# Designing a minibinder against a decapod MD-2-related lipid-recognition protein

The surface covered by the binder was a largely hydrophobic patch of strands and neighbouring loops, with a few polar side chains among them. It belonged to an MD-2-related lipid-recognition domain-containing protein from Decapoda, and the binder was a helical protein of 93 residues. All structures and outcomes here were computed, and none was backed by experiment.

Target sequence: MAKVLFFLLSAAALAHAANIKDCGSKDATVDLANIVVTGCTSSSARCVFEKGKLASISLPFTPKFQTKRVKAQVHGVIHQMSVPFMLQNPNGCVHSGLQCPLNAGEKYTYTASLPVRNIYPSIELDVKWELLDENKKTLVCILIPVKLK

Starting binder sequence: NLKKFKKGFKKIVDKEAAKLWQAPDADDVHKLAVKFLTSVTKLFEKYYTPKVANTFDNFEKYFDIFLKLFKNDKEKFDELLKLKKKFKKVKDN

A model of the two together, with the target as the first chain:
């Protein structure tokens, strides 16, 4: 009884976390429940990014294989058009909270920030955040529903 | 035609639309938007078929994003509106 209730409560909490979704993290297990993103709450469908401020991400994951290098790439998905966003620091092994190489089965937390410029339109979009390994294979893929405000 | 359209569309998005994220000011946003929207309009003029109609209708929404962004700048707004009218006429052919 208590274990079933605890499990159901945990599942409900995961279902309410801003609808952040895994979009193809086949070479890692992503801890979706513990992803932290600016402006996300369990009670809202979209994370609110404020223009003129930074939006930050904390992304816990466990690689399935030893991973020598990590490269980050980001796309803004607007009405199904995936527009690449050039990160200032695409090197996930430097200043991103990771110490490469990554060991299989060990938990890591990737951190980064995006500038949200004042000239951006007030729109809804999905932010697709990918971490790629040294072979350009997808290690982590998440979709973050965002409203620019 | 569809394969060539998809390749051309992706190239325009990766090369031209992506630059909008780093535009330093409103004048550069407008210049880059005009270039991007013009490039996409020309691509549709060359390759439009009913197979891309859904992509065409969905793309029209991006004109409205930029029109709203420049609603208080008559010159920039009017140039974008002229491009939208040209874009919409692609279906007429």
């Amino acid at each position: 009884m208590a274990k079933v209730l605890f499990f159901l409560l945990s599942a409900a909490a995961l279902a309410h976390a801003a609808n952040i979704k895994d979009c193809g993290s086949k070479d890692a297990t992503v801890d979706l429940a513990n992803i932290v993103v600016t402006g996300c709450t369990s009670s809202s469908a979209r994370c609110v990014f404020e223009k003129g401020k930074l939006a930050s991400i904390s992304l816990p994951f466990t690689p399935k294989f030893q991973t020598k290098r990590v490269k980050a790439q980001v796309h803004g998905v607007i009405h199904q058009m995936s527009v690449p966003f050039m990160l200032q620091n695409p090197n996930g092994c430097v200043h991103s909270g990771l110490q490469c190489p990554l060991n299989a089965g060990e938990k890591y937390t990737y951190t980064a920030s995006l500038p949200v410029r004042n000239i951006y339109p007030s729109i809804e979009l999905d932010v697709k955040w990918e971490l790629l390994d040294e072979n350009k294979k997808t290690l982590v893929c998440i979709l973050i529903p965002v409203k620019l405000k | 035609n569809l394969k060539k359209f998809k390749k051309g569309f992706k190239k325009i998005v990766d090369k031209e639309a992506a630059k909008l994220w780093q535009a330093p000011d409103a004048d550069d946003v407008h210049k880059l938007a005009v270039k991007f929207l013009t490039s996409v309009t020309k691509l549709f003029e060359k390759y439009y078929t009913p197979k891309v109609a859904n992509t065409f209708d969905n793309f029209e929404k991006y004109f409205d994003i930029f029109l709203k962004l420049f609603k208080n700048d008559k010159e920039k707004f009017d140039e974008l509106l002229k491009l939208k009218k040209k874009f919409k006429k692609v279906k007429d052919n």

In the starting model, binder helix 1 lay against target M81, V83, P84 and F85. Helix 2 reached target M81 and I119, while helix 3 met target I78, H79, M81, P121 and I123. Each candidate carried one substitution and was compared with the incumbent, the best design up to that point.

1. P24K replaced a proline in the binder loop after helix 1, where it only grazed target R117 and I119. The modelled interface improved, and this candidate became the incumbent. The lysine touched the same residues just as lightly. Elsewhere, binder A17 gained contact with target V83, and binder Y62 lost its hydrogen bond to the backbone of target H79. The lysine's own contacts did not explain the gain, but removing the rigid proline may have let the loop settle.

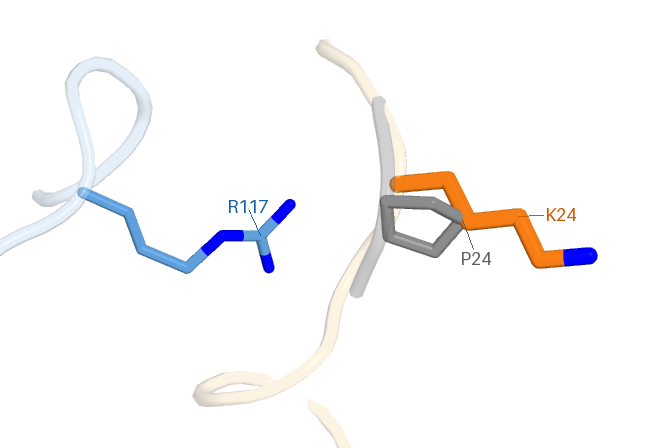
P24K beside target R117, with the old side chain in gray, the new one in orange and the target residue in blue. Here and below, any dashes link polar atoms that lie close in one sampled model; the text counts only contacts that most of the models share.

2. A18L enlarged a helix 1 alanine that rested on target P84. The substitution was expected to reduce affinity sharply. The binder could no longer be placed reliably on the target, so no new contacts could be assigned. The helix probably passed too close to the proline to leave room for leucine.

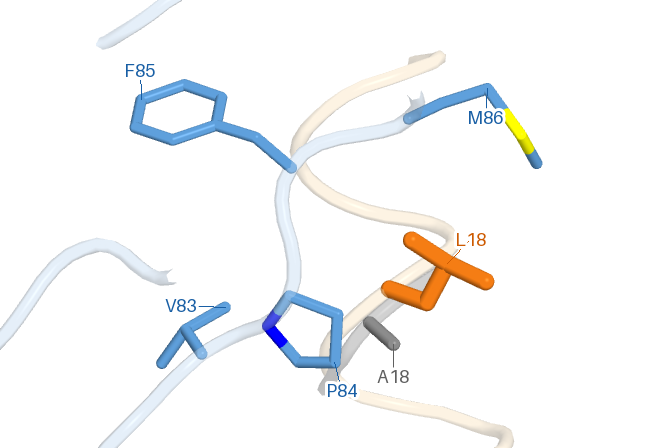
A18L with target V83, P84, F85 and M86.

3. Q22Y put an aromatic ring at the end of helix 1, where glutamine had made only faint contact with target M86 and R117. The modelled interaction got weaker. This happened even though the tyrosine lay against target F85 and hydrogen-bonded to the backbone of M86, while binder W21 gained contact with target G76. These added contacts left the decline unexplained.

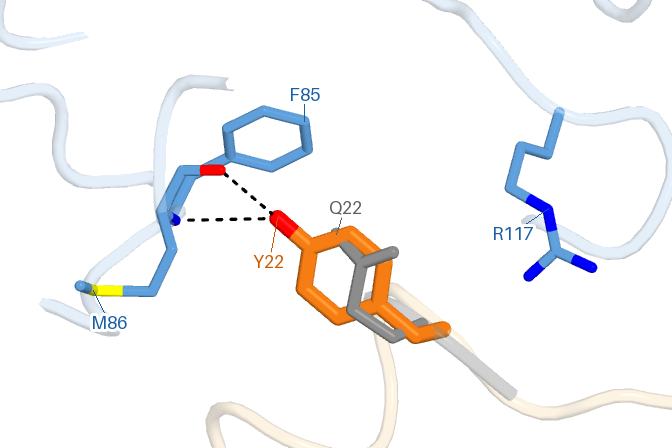
Q22Y with target F85, M86 and R117.

4. A17L lengthened the helix 1 side chain that sat against target V83. The modelled interface deteriorated badly. Leucine reached both V83 and M81 of the target, but the backbone of binder W21 lost its hydrogen bond to target R117. The extra bulk may have nudged the helix out of its close fit.

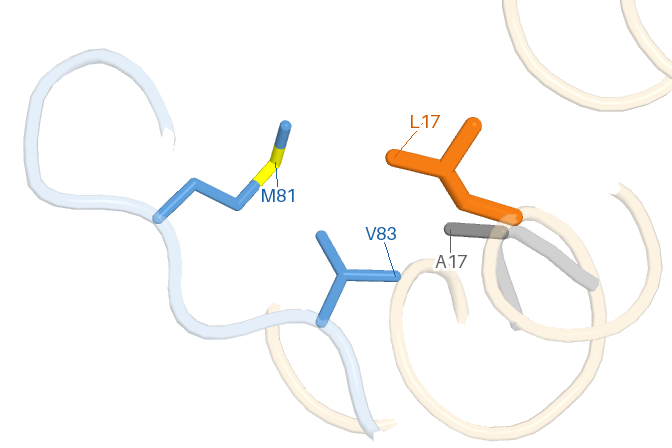
A17L beside target M81 and V83.

5. I65R introduced a charge into helix 3, in place of an isoleucine nestled against target P121 and I123. A large reduction in affinity was expected. The binder adopted a different pose, in which the arginine touched target P84 and hydrogen-bonded to the backbone of target V74. A long, charged side chain was probably a poor match for the nonpolar patch that isoleucine had covered.

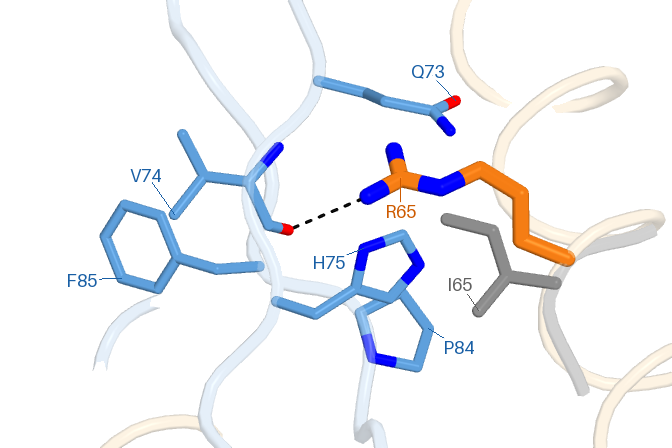
I65R, with the old binder laid onto the new pose, near target Q73, V74, H75, P84 and F85.

6. D14W exchanged a helix 1 aspartate, in contact with target P84, for tryptophan. The modelled interaction became much weaker. Tryptophan still touched P84 but found no new partner, and the hydrogen bond from the binder's W21 backbone to target R117 disappeared. The large ring system likely fitted this position poorly.

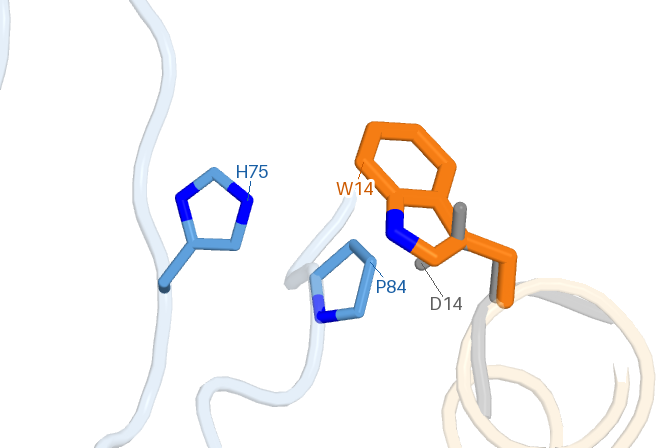
D14W beside target H75 and P84.

7. A18F placed phenylalanine where the binder's alanine met target P84. The modelled interface deteriorated severely, and no dependable pose emerged. As with leucine, crowding against the proline was the likely cause.

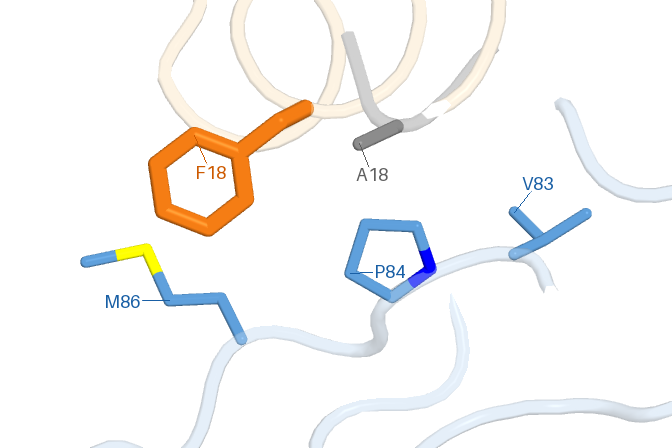
A18F with target V83, P84 and M86.

8. A18S added only a hydroxyl group to that same alanine facing target P84. Predicted affinity was essentially unchanged, and the incumbent stayed. Serine kept the proline contact, suggesting that size mattered more than polarity here. The hydrogen bond between the binder's W21 backbone and target R117 was lost again, so its loss alone was unlikely to explain the results for A17L and D14W.

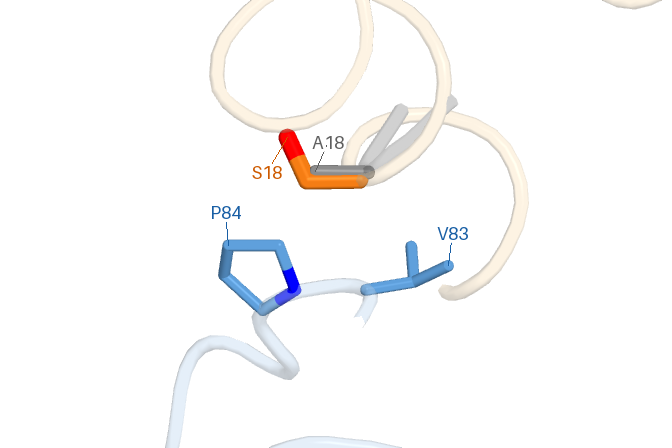
A18S beside target V83 and P84.

9. L69Y changed a helix 3 leucine that, in the incumbent, just brushed target I119. This substitution was expected to enhance affinity, and it joined P24K in the new incumbent. The tyrosine lay against target I119 and P121 and formed a hydrogen bond to the I119 backbone. Its longer reach probably suited this target loop, which offered both nonpolar surface for a ring and a backbone partner for a hydroxyl.

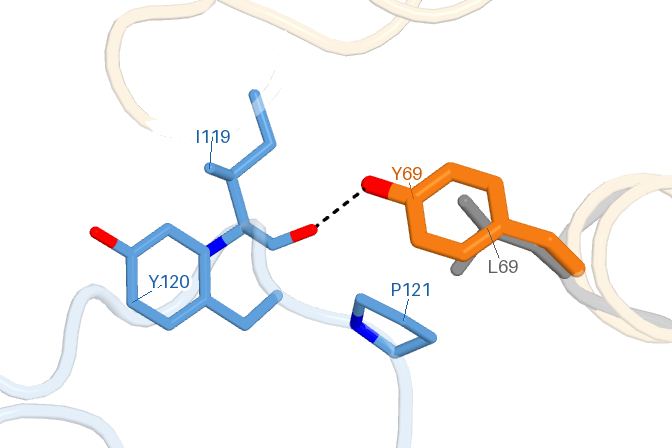
L69Y with target I119, Y120 and P121.

10. D25L made a binder loop position hydrophobic, removing an aspartate that had only skimmed target I119. The modelled interaction weakened greatly, and the binder's placement became uncertain. Aspartate often stabilizes turns through local hydrogen bonds, so it may have shaped the binder loop despite having so little contact with the target.

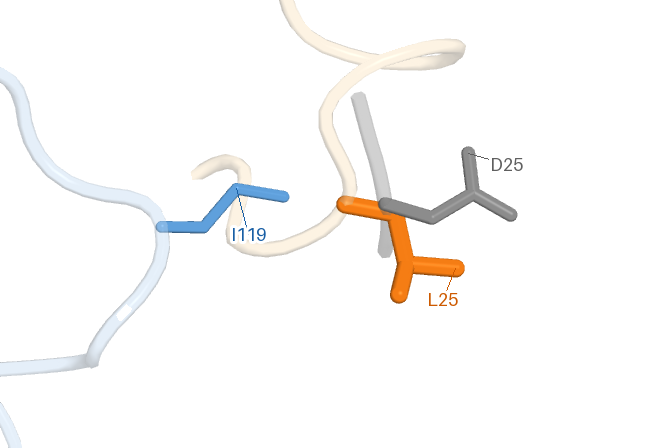
D25L, laid onto the earlier design's pose, beside target I119.

11. D25M replaced the same aspartate, at the fringe of target I119, with flexible methionine. Here too the modelled interface deteriorated steeply, leaving no trustworthy pose. Branched and unbranched replacements had fared alike, which suggested that the loop needed the short, polar aspartate, although no contacts were available to confirm this.

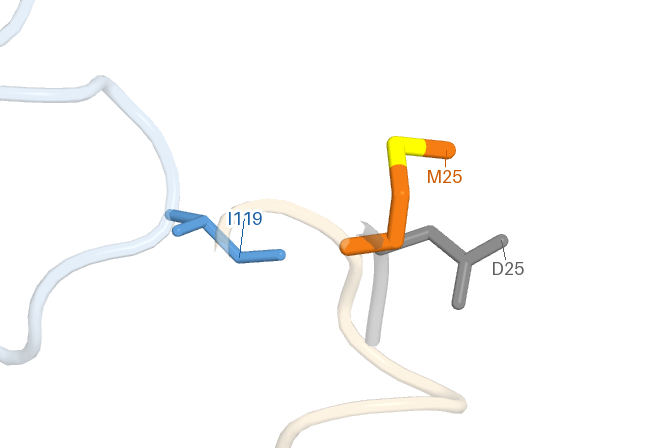
D25M, laid onto the earlier design's pose, beside target I119.

12. A18L, at the alanine against target P84, was next made in the incumbent that carried Y69. It was again expected to reduce affinity greatly, and the complex could not be modelled with confidence. The added contacts on helix 3 apparently could not offset crowding on helix 1.

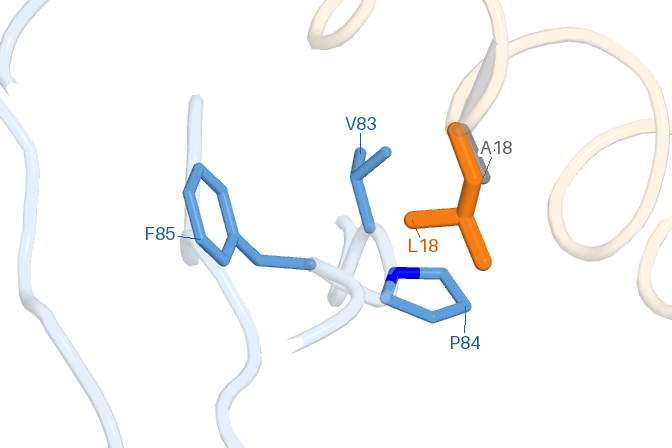
A18L, laid onto the earlier design's pose, with target V83, P84 and F85.

13. W21F shrank a helix 1 tryptophan that lay among target I78, V83, F85 and Y120. Its side chain hydrogen-bonded to the backbone of target P84, and its own backbone to target R117 and Y120. The modelled interaction got far weaker. Phenylalanine kept only the packing with V83 and Y120 and the backbone bond to Y120. Binder D14 also left target P84, and binder N58 traded its contacts with target H79 for a hydrogen bond to Q80. The site seemed to need both the breadth of the indole and its NH donor, though this candidate could not separate the two.

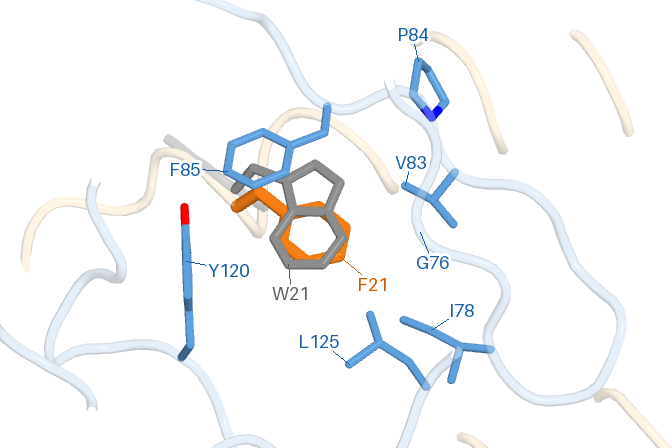
W21F among target G76, I78, V83, P84, F85, Y120 and L125.

14. Y62I replaced a helix 3 tyrosine that touched target I78, H79 and M81 and hydrogen-bonded to the I78 backbone. The modelled interface improved, and the substitution was carried forward. Isoleucine kept the same packing partners without the hydrogen bond. Binder N58 switched its hydrogen bond from the backbone of target H79 to Q80, and binder W21 lost contact with target I78. A compact aliphatic side chain may have fitted this surface well enough to outweigh those losses.

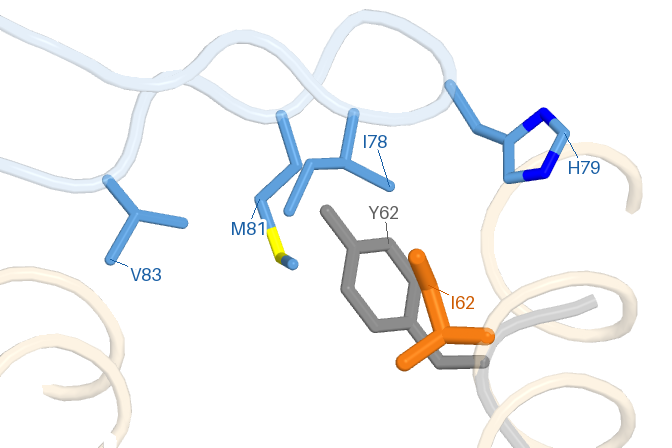
Y62I with target I78, H79, M81 and V83.

15. D14N removed the charge from the helix 1 aspartate against target P84 while preserving its shape. The modelled interaction held about steady, so the incumbent was retained. Asparagine kept the P84 contact. Taken with D14W, this suggested that modest size mattered more than negative charge.

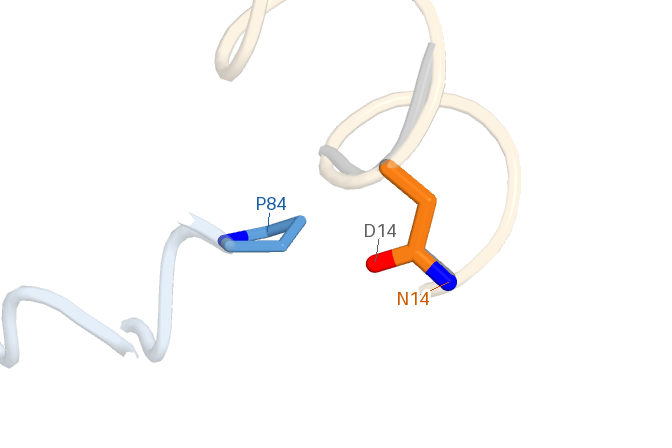
D14N beside target P84.

The best design of the series combined P24K, Y62I and L69Y. Its interface was predicted with confidence, and its modelled interaction was far stronger than that of the start.

Final binder sequence: NLKKFKKGFKKIVDKEAAKLWQAKDADDVHKLAVKFLTSVTKLFEKYYTPKVANTFDNFEKIFDIFLKYFKNDKEKFDELLKLKKKFKKVKDN

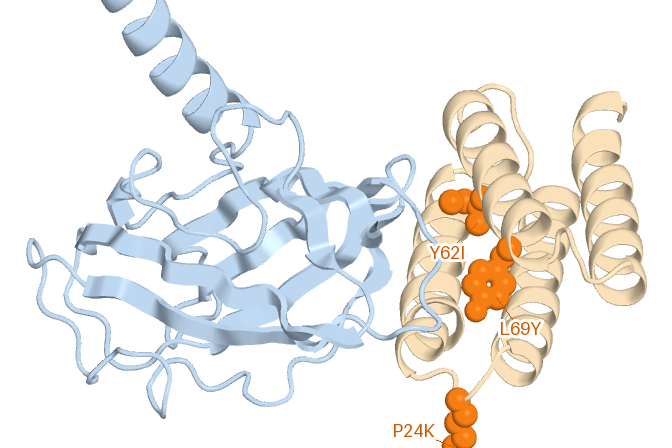
The whole final complex, with the target in pale blue, the binder in pale orange and the side chains that differ from the start as orange spheres.

On binder helix 1, the predictions favored tryptophan at position 21, spanning target V83, F85 and Y120 and bonding to the P84 backbone. They also favored small neighbours: alanine at 17, alanine or serine at 18, and aspartate or asparagine at 14. Binder F9, V13, F36 and F59 supplied hydrophobic contacts around target M81, although none was varied. In the binder loop, lysine was preferred to proline at 24, and aspartate to either hydrophobic replacement at 25.

On binder helix 3, the predictions favored isoleucine at 62 against target I78, H79 and M81, isoleucine at 65 against target P121 and I123, and tyrosine at 69 reaching the backbone of target I119. They argued against bulky side chains at binder positions 14, 17 and 18, phenylalanine at 21, tyrosine at 22 and arginine at 65. Across this surface, a side chain that fitted the available space appeared to matter more than one that simply added contacts.